# Side-chain swaps in a minibinder against an SCP2 domain-containing protein

The target was an SCP2 domain-containing protein from Chytridiomycetes.

Target sequence: MSVDVAGFQSSAVFSEIKAGIDAADQAKKDAIAKKAKAVFQFDVKNSSGTVQTWTLNLKNDVGVAPAAPASKPDIVISISDKDFVDLAAGKLNGQKAFMGGKLKIKGNMMLATKLDAILKDLKPKSKL

Starting binder sequence: SREEEREGRRFLRRLHSEAKEDLREDGLSRAEAIRRAREEAFKTYVVMSKPSPELREKMRRFARRLQ

A model of the two together, with the target as the first chain:
Amino acid sequence: MSVDVAGFQSSAVFSEIKAGIDAADQAKKDAIAKKAKAVFQFDVKNSSGTVQTWTLNLKNDVGVAPAAPASKPDIVISISDKDFVDLAAGKLNGQKAFMGGKLKIKGNMMLATKLDAILKDLKPKSKL
Amino acid sequence: SREEEREGRRFLRRLHSEAKEDLREDGLSRAEAIRRAREEAFKTYVVMSKPSPELREKMRRFARRLQ
């Protein structure tokens, strides 16, 4: 059930997201899925150059996995391990990251605009 | 403002370029990818930047010329 992957600081971010999902009742999960209606793939590259994929399913089977999705994702986000942690902590602005080349997007770009709000709803430790 | 216009153009160029590449990888012709990417880029720009009506129209005209 762990989403931790050795060598990635992003493991902590995805573990917090998973904990938020696991704590949420079905009504909250349904609300999040209704808002997002998407499967997000994250390709995260660490300082050693290793790329790890996480999937955040916010469509039909709300959950997080340290693996590629079984079907085509609605969006693929490519980012470095450090930049992803900074983005999740609010230290890096998503639009600036995109414009600066730190964040690469394939698929429905509109979904990336929703991600910050969705992650705040799922990360009780990062917010009230 | 002049700064908002510059930022909008830079953002639209980048949004368009990445959407075009994505559409080409999905098998669309260059011409179709260019056209479809214009629509996607402009929609995303409007949602993210929430431009005034005047700025929005300027950026719509700009987006229609993207290659």
């Amino acid at each position: 059930m762990s989403v931790d992957v050795a060598g990635f600081q992003s493991s902590a971010v995805f573990s917090e997201i998973k904990a938020g999902i696991d704590a949420a009742d079905q009504a909250k999960k349904d609300a999040i899925a209704k808002k997002a209606k998407a499967v997000f793939q994250f390709d995260v590259k660490n300082s050693s150059g290793t790329v790890q994929t996480w999937t955040l399913n916010l469509k039909n089977d709300v959950g997080v996995a340290p693996a590629a999705p079984a079907s085509k994702p609605d969006i693929v986000i490519s980012i470095s391990d450090k930049d992803f942690v900074d983005l999740a902590a609010g230290k890096l602005n998503g639009q600036k990251a995109f414009m600066g080349g730190k964040l690469k997007i394939k698929g429905n770009m509109m979904l990336a605009t929703k991600l910050d709000a969705i992650l705040k709803d799922l990360k009780p430790k990062s917010k009230l | 403002s002049r700064e908002e216009e510059r930022e909008g153009r830079r953002f639209l160029r980048r949004l368009h370029s990445e959407a075009k590449e994505d559409l080409r990888e999905d098998g669309l012709s260059r011409a179709e990818a260019i056209r479809r990417a214009r629509e996607e880029a402009f929609k995303t720009y409007v949602v993210m930047s929430k431009p005034s009506p005047e700025l929005r129209e300027k950026m719509r005209r700009f987006a229609r010329r993207l290659q």

However plausible they seem, the structures and binding effects described here were computed, not measured.

## Design 1: R14E

With R14E, the binder was predicted to hold the target far less avidly. In the binder's first helix, R14 had rested against target F98 and M99 and hydrogen-bonded to their backbone. The variant could not be placed reliably, so its contacts were unknown. Arginine can donate hydrogen bonds to backbone carbonyls, whereas glutamate's negative charge probably suited neither those oxygens nor the greasy side chains nearby.

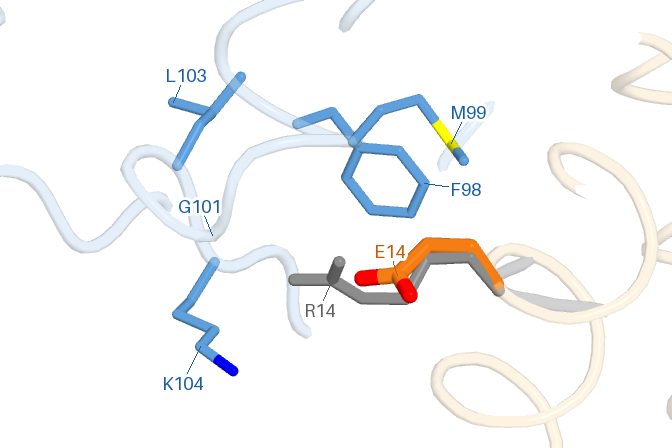
R14E laid onto the parent's pose near target F98 and M99, with the old side chain gray, the new one orange and target residues blue. Each close-up shows one of several predicted models, with close polar atoms joined by dashes; the text goes by what most predictions agree on, which may be fewer bonds.

## Design 2: L15V

The L15V variant was expected to bind more weakly than the parent sequence. L15, in the first helix, had touched the hydrophobic target residues F98 and M109. No trustworthy pose emerged for the variant, so contacts could not explain the loss. Valine branches close to the backbone and fits helices less well than leucine, which may have mattered.

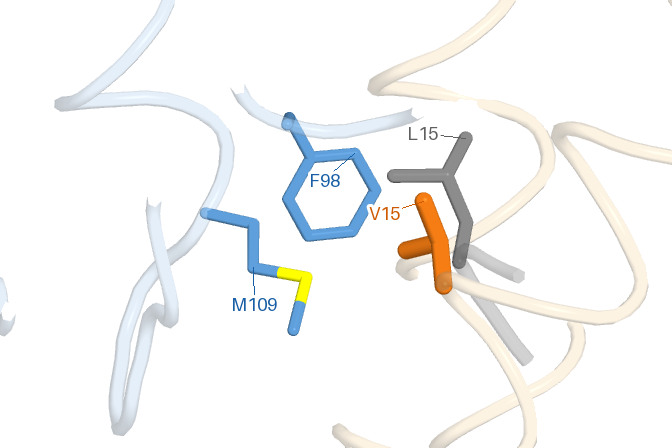
L15V beside target F98 and M109.

## Design 3: D22F

In the modelled complex, the D22F variant bound about as favorably as the parent sequence. D22, in the first helix, had lain against target K106 and formed a salt bridge with it. Phenylalanine gave up that bridge but touched target D74, K106 and G107, while binder T44 gained contact with target M109. The added packing may have offset the lost charge pair. The swap was not kept.

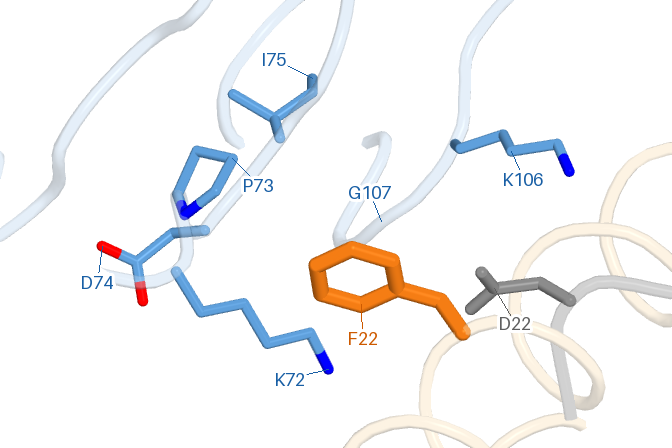
D22F among target K72, D74, K106 and G107.

## Design 4: M48W

With M48W introduced, the computed affinity for the target rose sharply. In the binder's second helix, M48 had reached target Q95 and T113. Tryptophan kept both and extended to G94, F98 and A112, suggesting that its broad, rigid ring filled space the slender methionine had left open.

Elsewhere, binder E18 met target K104 and binder T44 met target M109, although binder D22 lost its salt bridge to target K106. This design became the parent sequence.

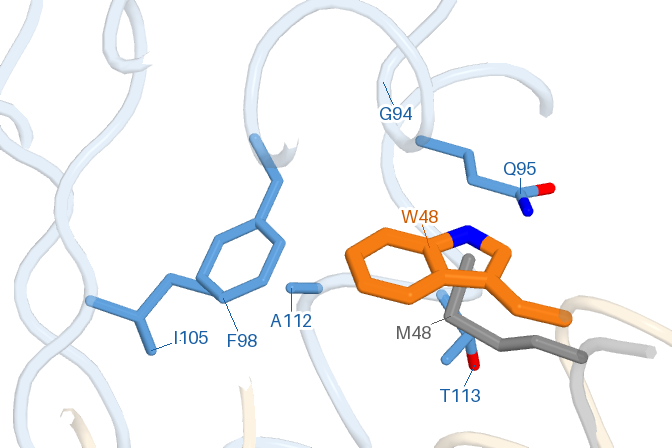
M48W with target G94, Q95, F98, A112 and T113.

## Design 5: D22F

With D22F, now made alongside W48, the binder was predicted to bind far less avidly. In this parent, D22 had touched target K106 and hydrogen-bonded to the backbone of G107. Phenylalanine contacted target K72, K106 and G107 but could not make that bond. Binder R14 also lost its hydrogen bond to the target M99 backbone, though binder D26 gained a salt bridge to target K72.

A previously neutral swap had become costly, perhaps because the aspartate now had a different job. D22 stayed.

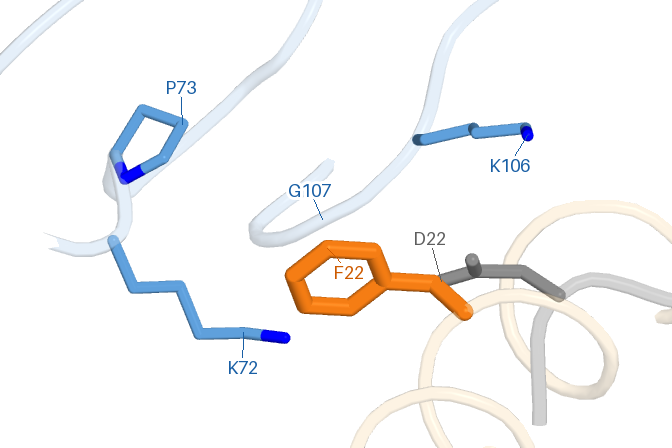
D22F near target K72, P73, K106 and G107.

## Design 6: E21D

The E21D variant was expected to bind on par with the parent sequence. E21, in the first helix, had formed a salt bridge with target K104, whereas aspartate, one carbon shorter, made no lasting contact. Binder S49 gained a hydrogen bond to target Q95, and binder E40 lost contact with target M109. The bridge appeared to be worth little, as is common for charge pairs exposed to water. The parent was retained.

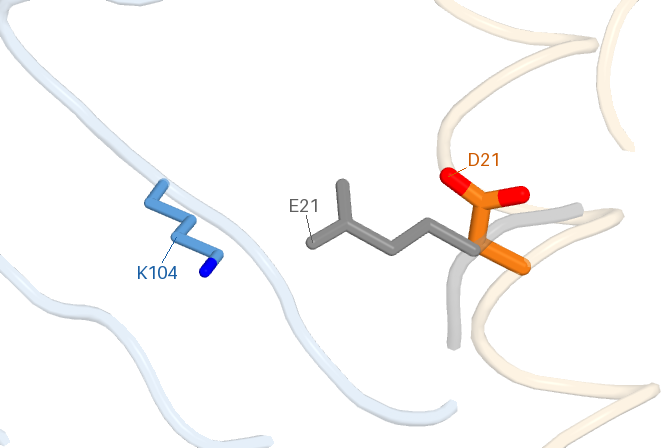
E21D and target K104.

## Design 7: E18W

In the modelled complex, the E18W variant bound less favorably than the parent sequence. E18, in the first helix, had contacted target F98, K104 and I105 and hydrogen-bonded to the backbone of I105, a strand residue. Tryptophan touched target F98, K104 and M109 but lost that bond, and its bulk apparently did not compensate. Binder D22 gained a salt bridge to target K106, while binder E21 lost its bridge to target K104.

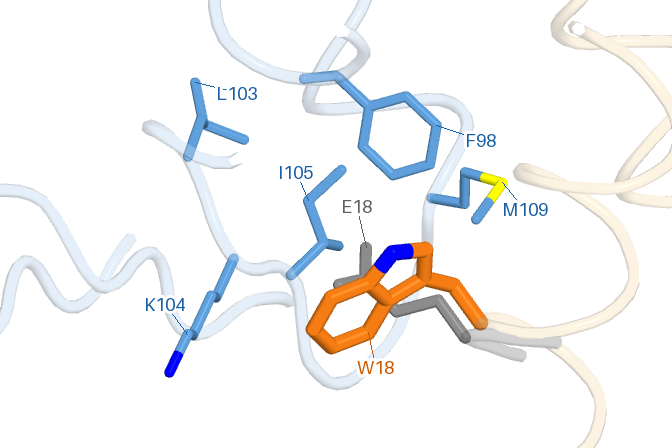
E18W beside target F98, K104, I105 and M109.

## Design 8: E25N

With E25N introduced, the predicted affinity held roughly steady. E25, in the first helix, had paired with the positive charge of target K106. The shorter, neutral asparagine found no consistent partner, and the bridge from binder E21 to target K104 also disappeared. Neither salt bridge seemed essential, but the swap offered no gain and was dropped.

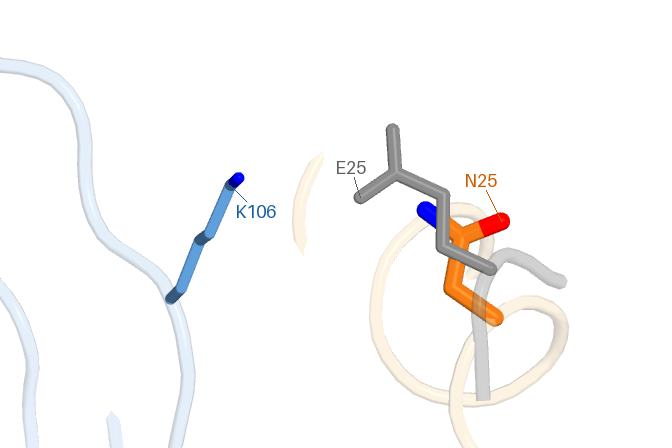
E25N and target K106.

## Design 9: E21Q

With E21Q, the binder was expected to hold the target much as before. Glutamine kept glutamate's length but removed its charge, and no stable contact replaced the salt bridge to target K104. Binder E18 also stopped touching that lysine. Together with E21D, this suggested that position 21 contributed little, and the parent sequence stood.

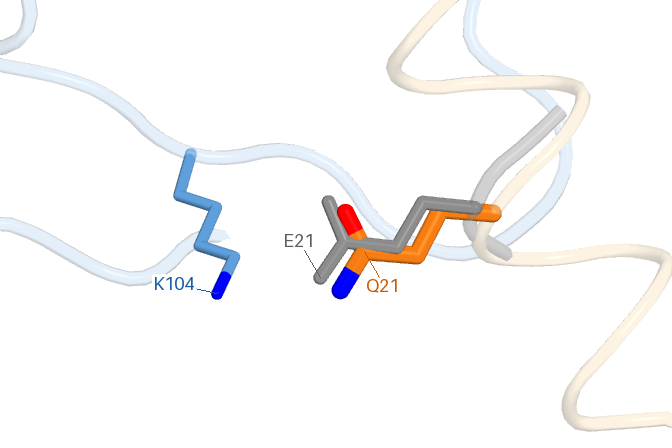
E21Q and target K104.

## Design 10: A19F

The A19F variant was predicted to show much weaker binding than the parent sequence. Both side chains touched target M109 from the first helix. With phenylalanine, however, binder E18 lost its hydrogen bond to the target I105 backbone and binder E40 lost contact with target M109, although binder S49 gained a hydrogen bond to target Q95. The ring probably crowded a space suited to a methyl group and displaced its neighbors.

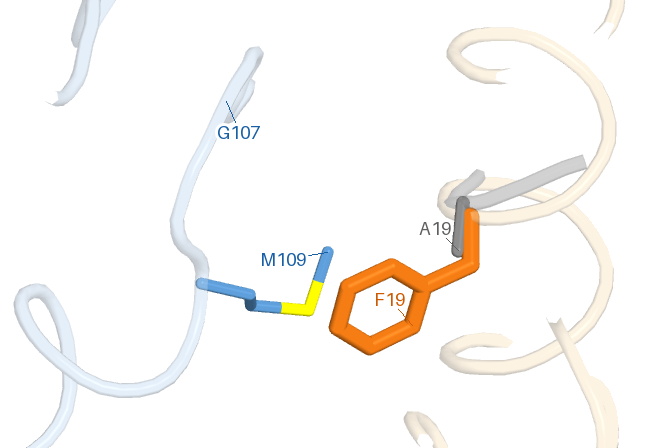
A19F near target G107 and M109.

## Design 11: E18Q

The E18Q variant was computed to bind more favorably than the parent sequence. Like glutamate, glutamine touched target F98, K104 and I105 and hydrogen-bonded to the I105 backbone. Binder D26 gained a salt bridge to target K72, while binder E21 lost its bridge to target K104.

The unchanged local contacts did not explain the gain. A neutral amide may have been easier to bury, and it can donate hydrogen bonds as well as accept them. E18Q joined M48W in the parent sequence.

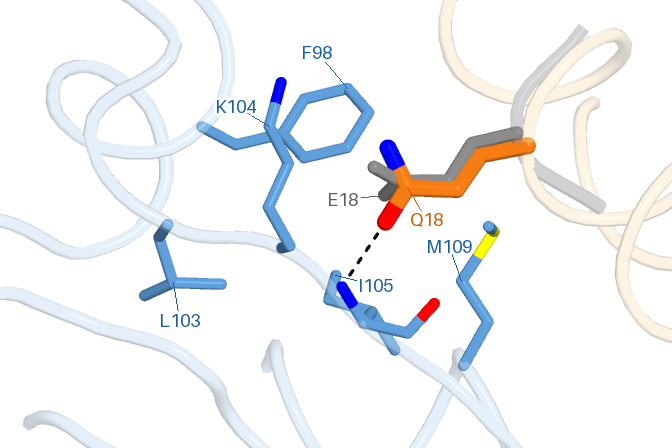
E18Q with target F98, K104 and I105.

## Design 12: T44V

With T44V introduced, the computed affinity rose. T44, in the second helix, had touched target M109, and valine reached both M109 and M110. Valine has nearly the shape of threonine, with a methyl in place of the hydroxyl, so it likely offered the methionines a better hydrophobic partner. The swap was carried forward.

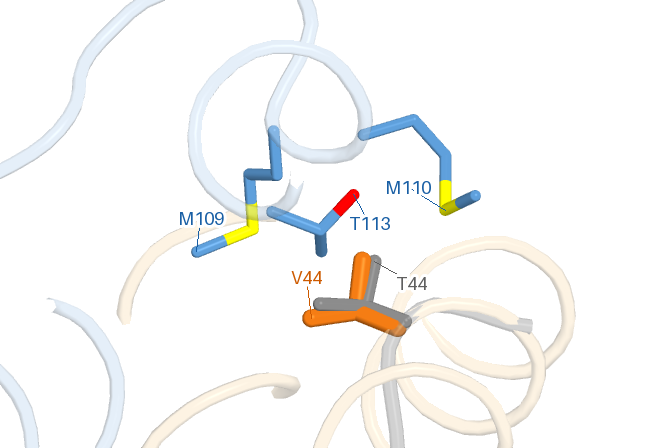
T44V beside target M109, M110 and T113.

## Design 13: F11M

With F11M, the binder was predicted to bind more avidly. F11, in the first helix, had lain against target Q95, F98 and M99. Methionine kept only Q95 and M99, and a hydrogen bond from binder S49 to target Q95 was also lost. These losses did not account for the improvement, though a flexible side chain may have settled against the target helix more easily than a rigid ring. This design became the parent sequence.

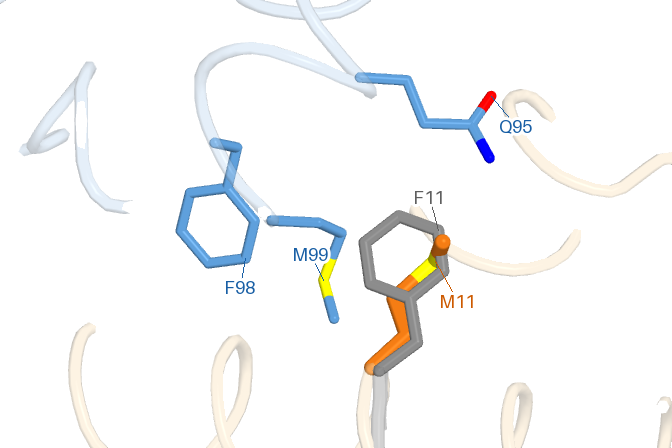
F11M with target Q95, F98 and M99.

## Design 14: Q18K

The Q18K variant was expected to bind more weakly than the parent sequence. Q18 had touched target K104 and hydrogen-bonded to the I105 backbone, whereas lysine only grazed I105. Binder E40 lost its packing and backbone hydrogen bond with target M109, although binder A19 gained contact with that methionine and binder D22 bridged to target K106.

As with tryptophan here, losing the bond to the strand was a likely cause, and a positive charge near target K104 may have added to the cost.

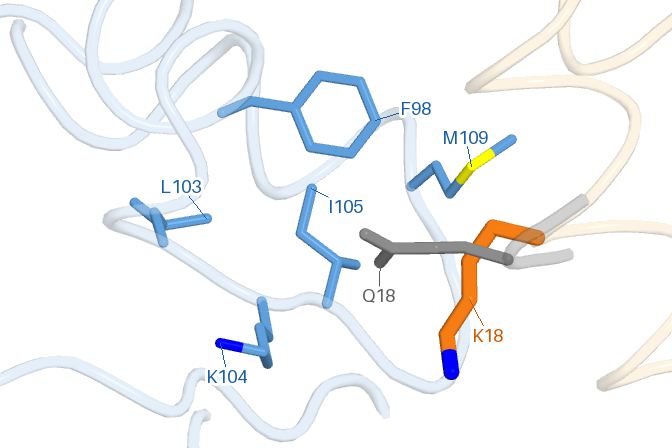
Q18K near target K104, I105 and M109.

## Design 15: L15A

In the modelled complex, the L15A variant bound about as favorably as the parent sequence. Leucine had touched target F98 and M109, while alanine kept only F98. Reduced size alone was therefore a poor explanation for the earlier L15V result. Alanine's better fit to a helix could have made the difference, as could the swaps accumulated since then. L15 was retained.

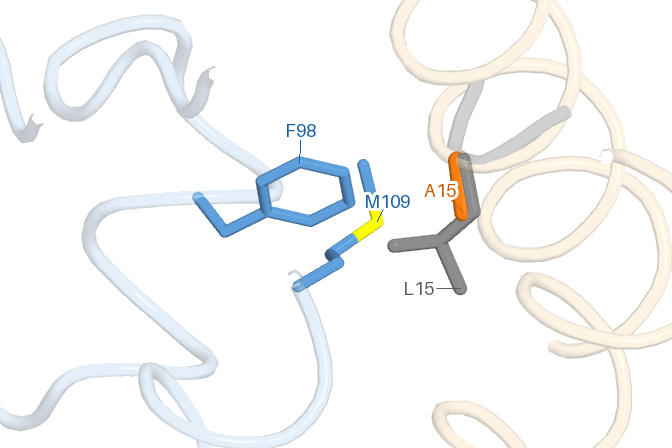
L15A beside target F98 and M109.

## Design 16: V44A

With V44A introduced, the predicted affinity fell. Valine had by now spanned target M109, M110 and T113, but alanine reached only M109. Binder E40 lost its packing and backbone hydrogen bond with target M109, while binder A19 gained contact there. Read alongside T44V, this suggested that the site rewarded both nonpolar character and enough bulk to reach across it.

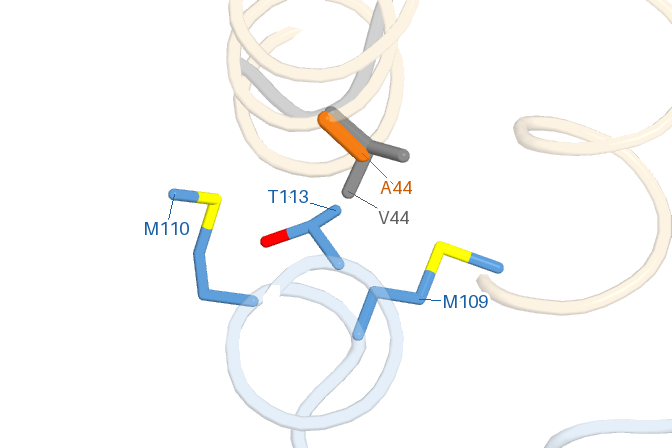
V44A with target M109, M110 and T113.

## Design 17: K43S

With K43S, the binder was expected to bind much as before. K43, in the second helix, had leaned on target M110, presumably through its long hydrocarbon stem, and serine only brushed that residue. The contact seemed dispensable, perhaps because binder V44 and V47 also covered the methionine. The swap was not adopted.

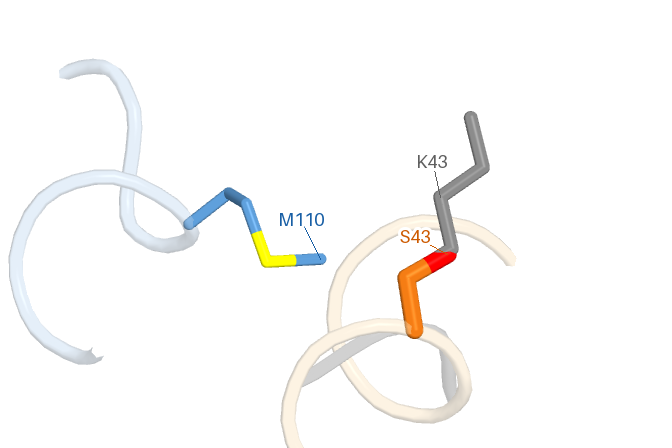
K43S and target M110.

## Design 18: R14L

The R14L variant was predicted to bind on par with the parent sequence. Leucine preserved arginine's packing against target F98 and M99 but lost the hydrogen bond to the M99 backbone. In this background, neither that bond nor the positive charge seemed necessary, so the earlier R14E penalty more likely reflected the arrival of an acid. R14 stayed.

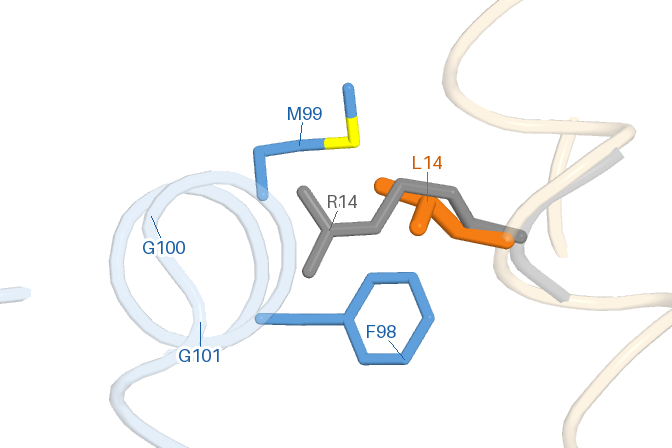
R14L near target F98, M99, G100 and G101.

## What this target wants from a binder

The best design was F11M+E18Q+T44V+M48W. It was predicted to bind far better than the starting sequence, and its interface was modelled with confidence.

Final binder sequence: SREEEREGRRMLRRLHSQAKEDLREDGLSRAEAIRRAREEAFKVYVVWSKPSPELREKMRRFARRLQ

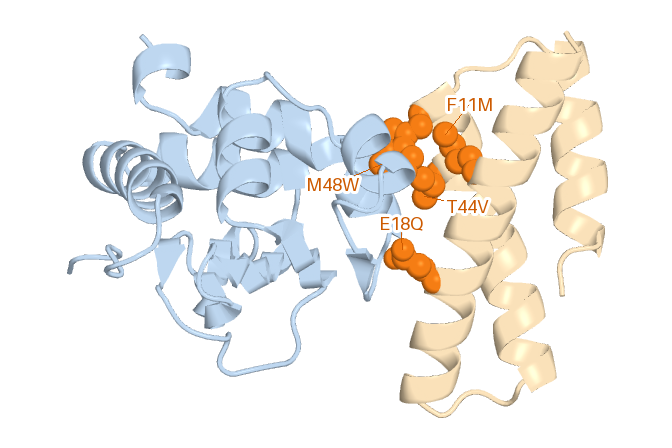
The whole final complex, with the target pale blue, the binder pale orange and side chains that differ from the start as orange spheres.

The predictions favored hydrophobic coverage of the target surface around F98, M99, M109 and M110. On the binder's second helix, tryptophan at 48 gave the largest gain, and valine at 44 outperformed both threonine and alanine. On the first helix, methionine was preferred to phenylalanine at 11, while arginine or leucine served at 14 and leucine or alanine at 15.

Beside this patch, the predictions favored polar side chains able to hydrogen-bond to the target backbone: glutamine at binder position 18 for target I105, and aspartate at 22 for target G107. Binder E40 made a similar bond to target M109 but was never varied. Salt bridges from binder positions 21 and 25 mattered little, as did the long side chain at 43.

The binder choices to avoid, according to the predictions, were glutamate at 14, valine at 15, tryptophan or lysine at 18, phenylalanine at 19 and, once W48 was present, phenylalanine at 22. That last case showed that a swap's computed effect could depend on the parent sequence in which it was made.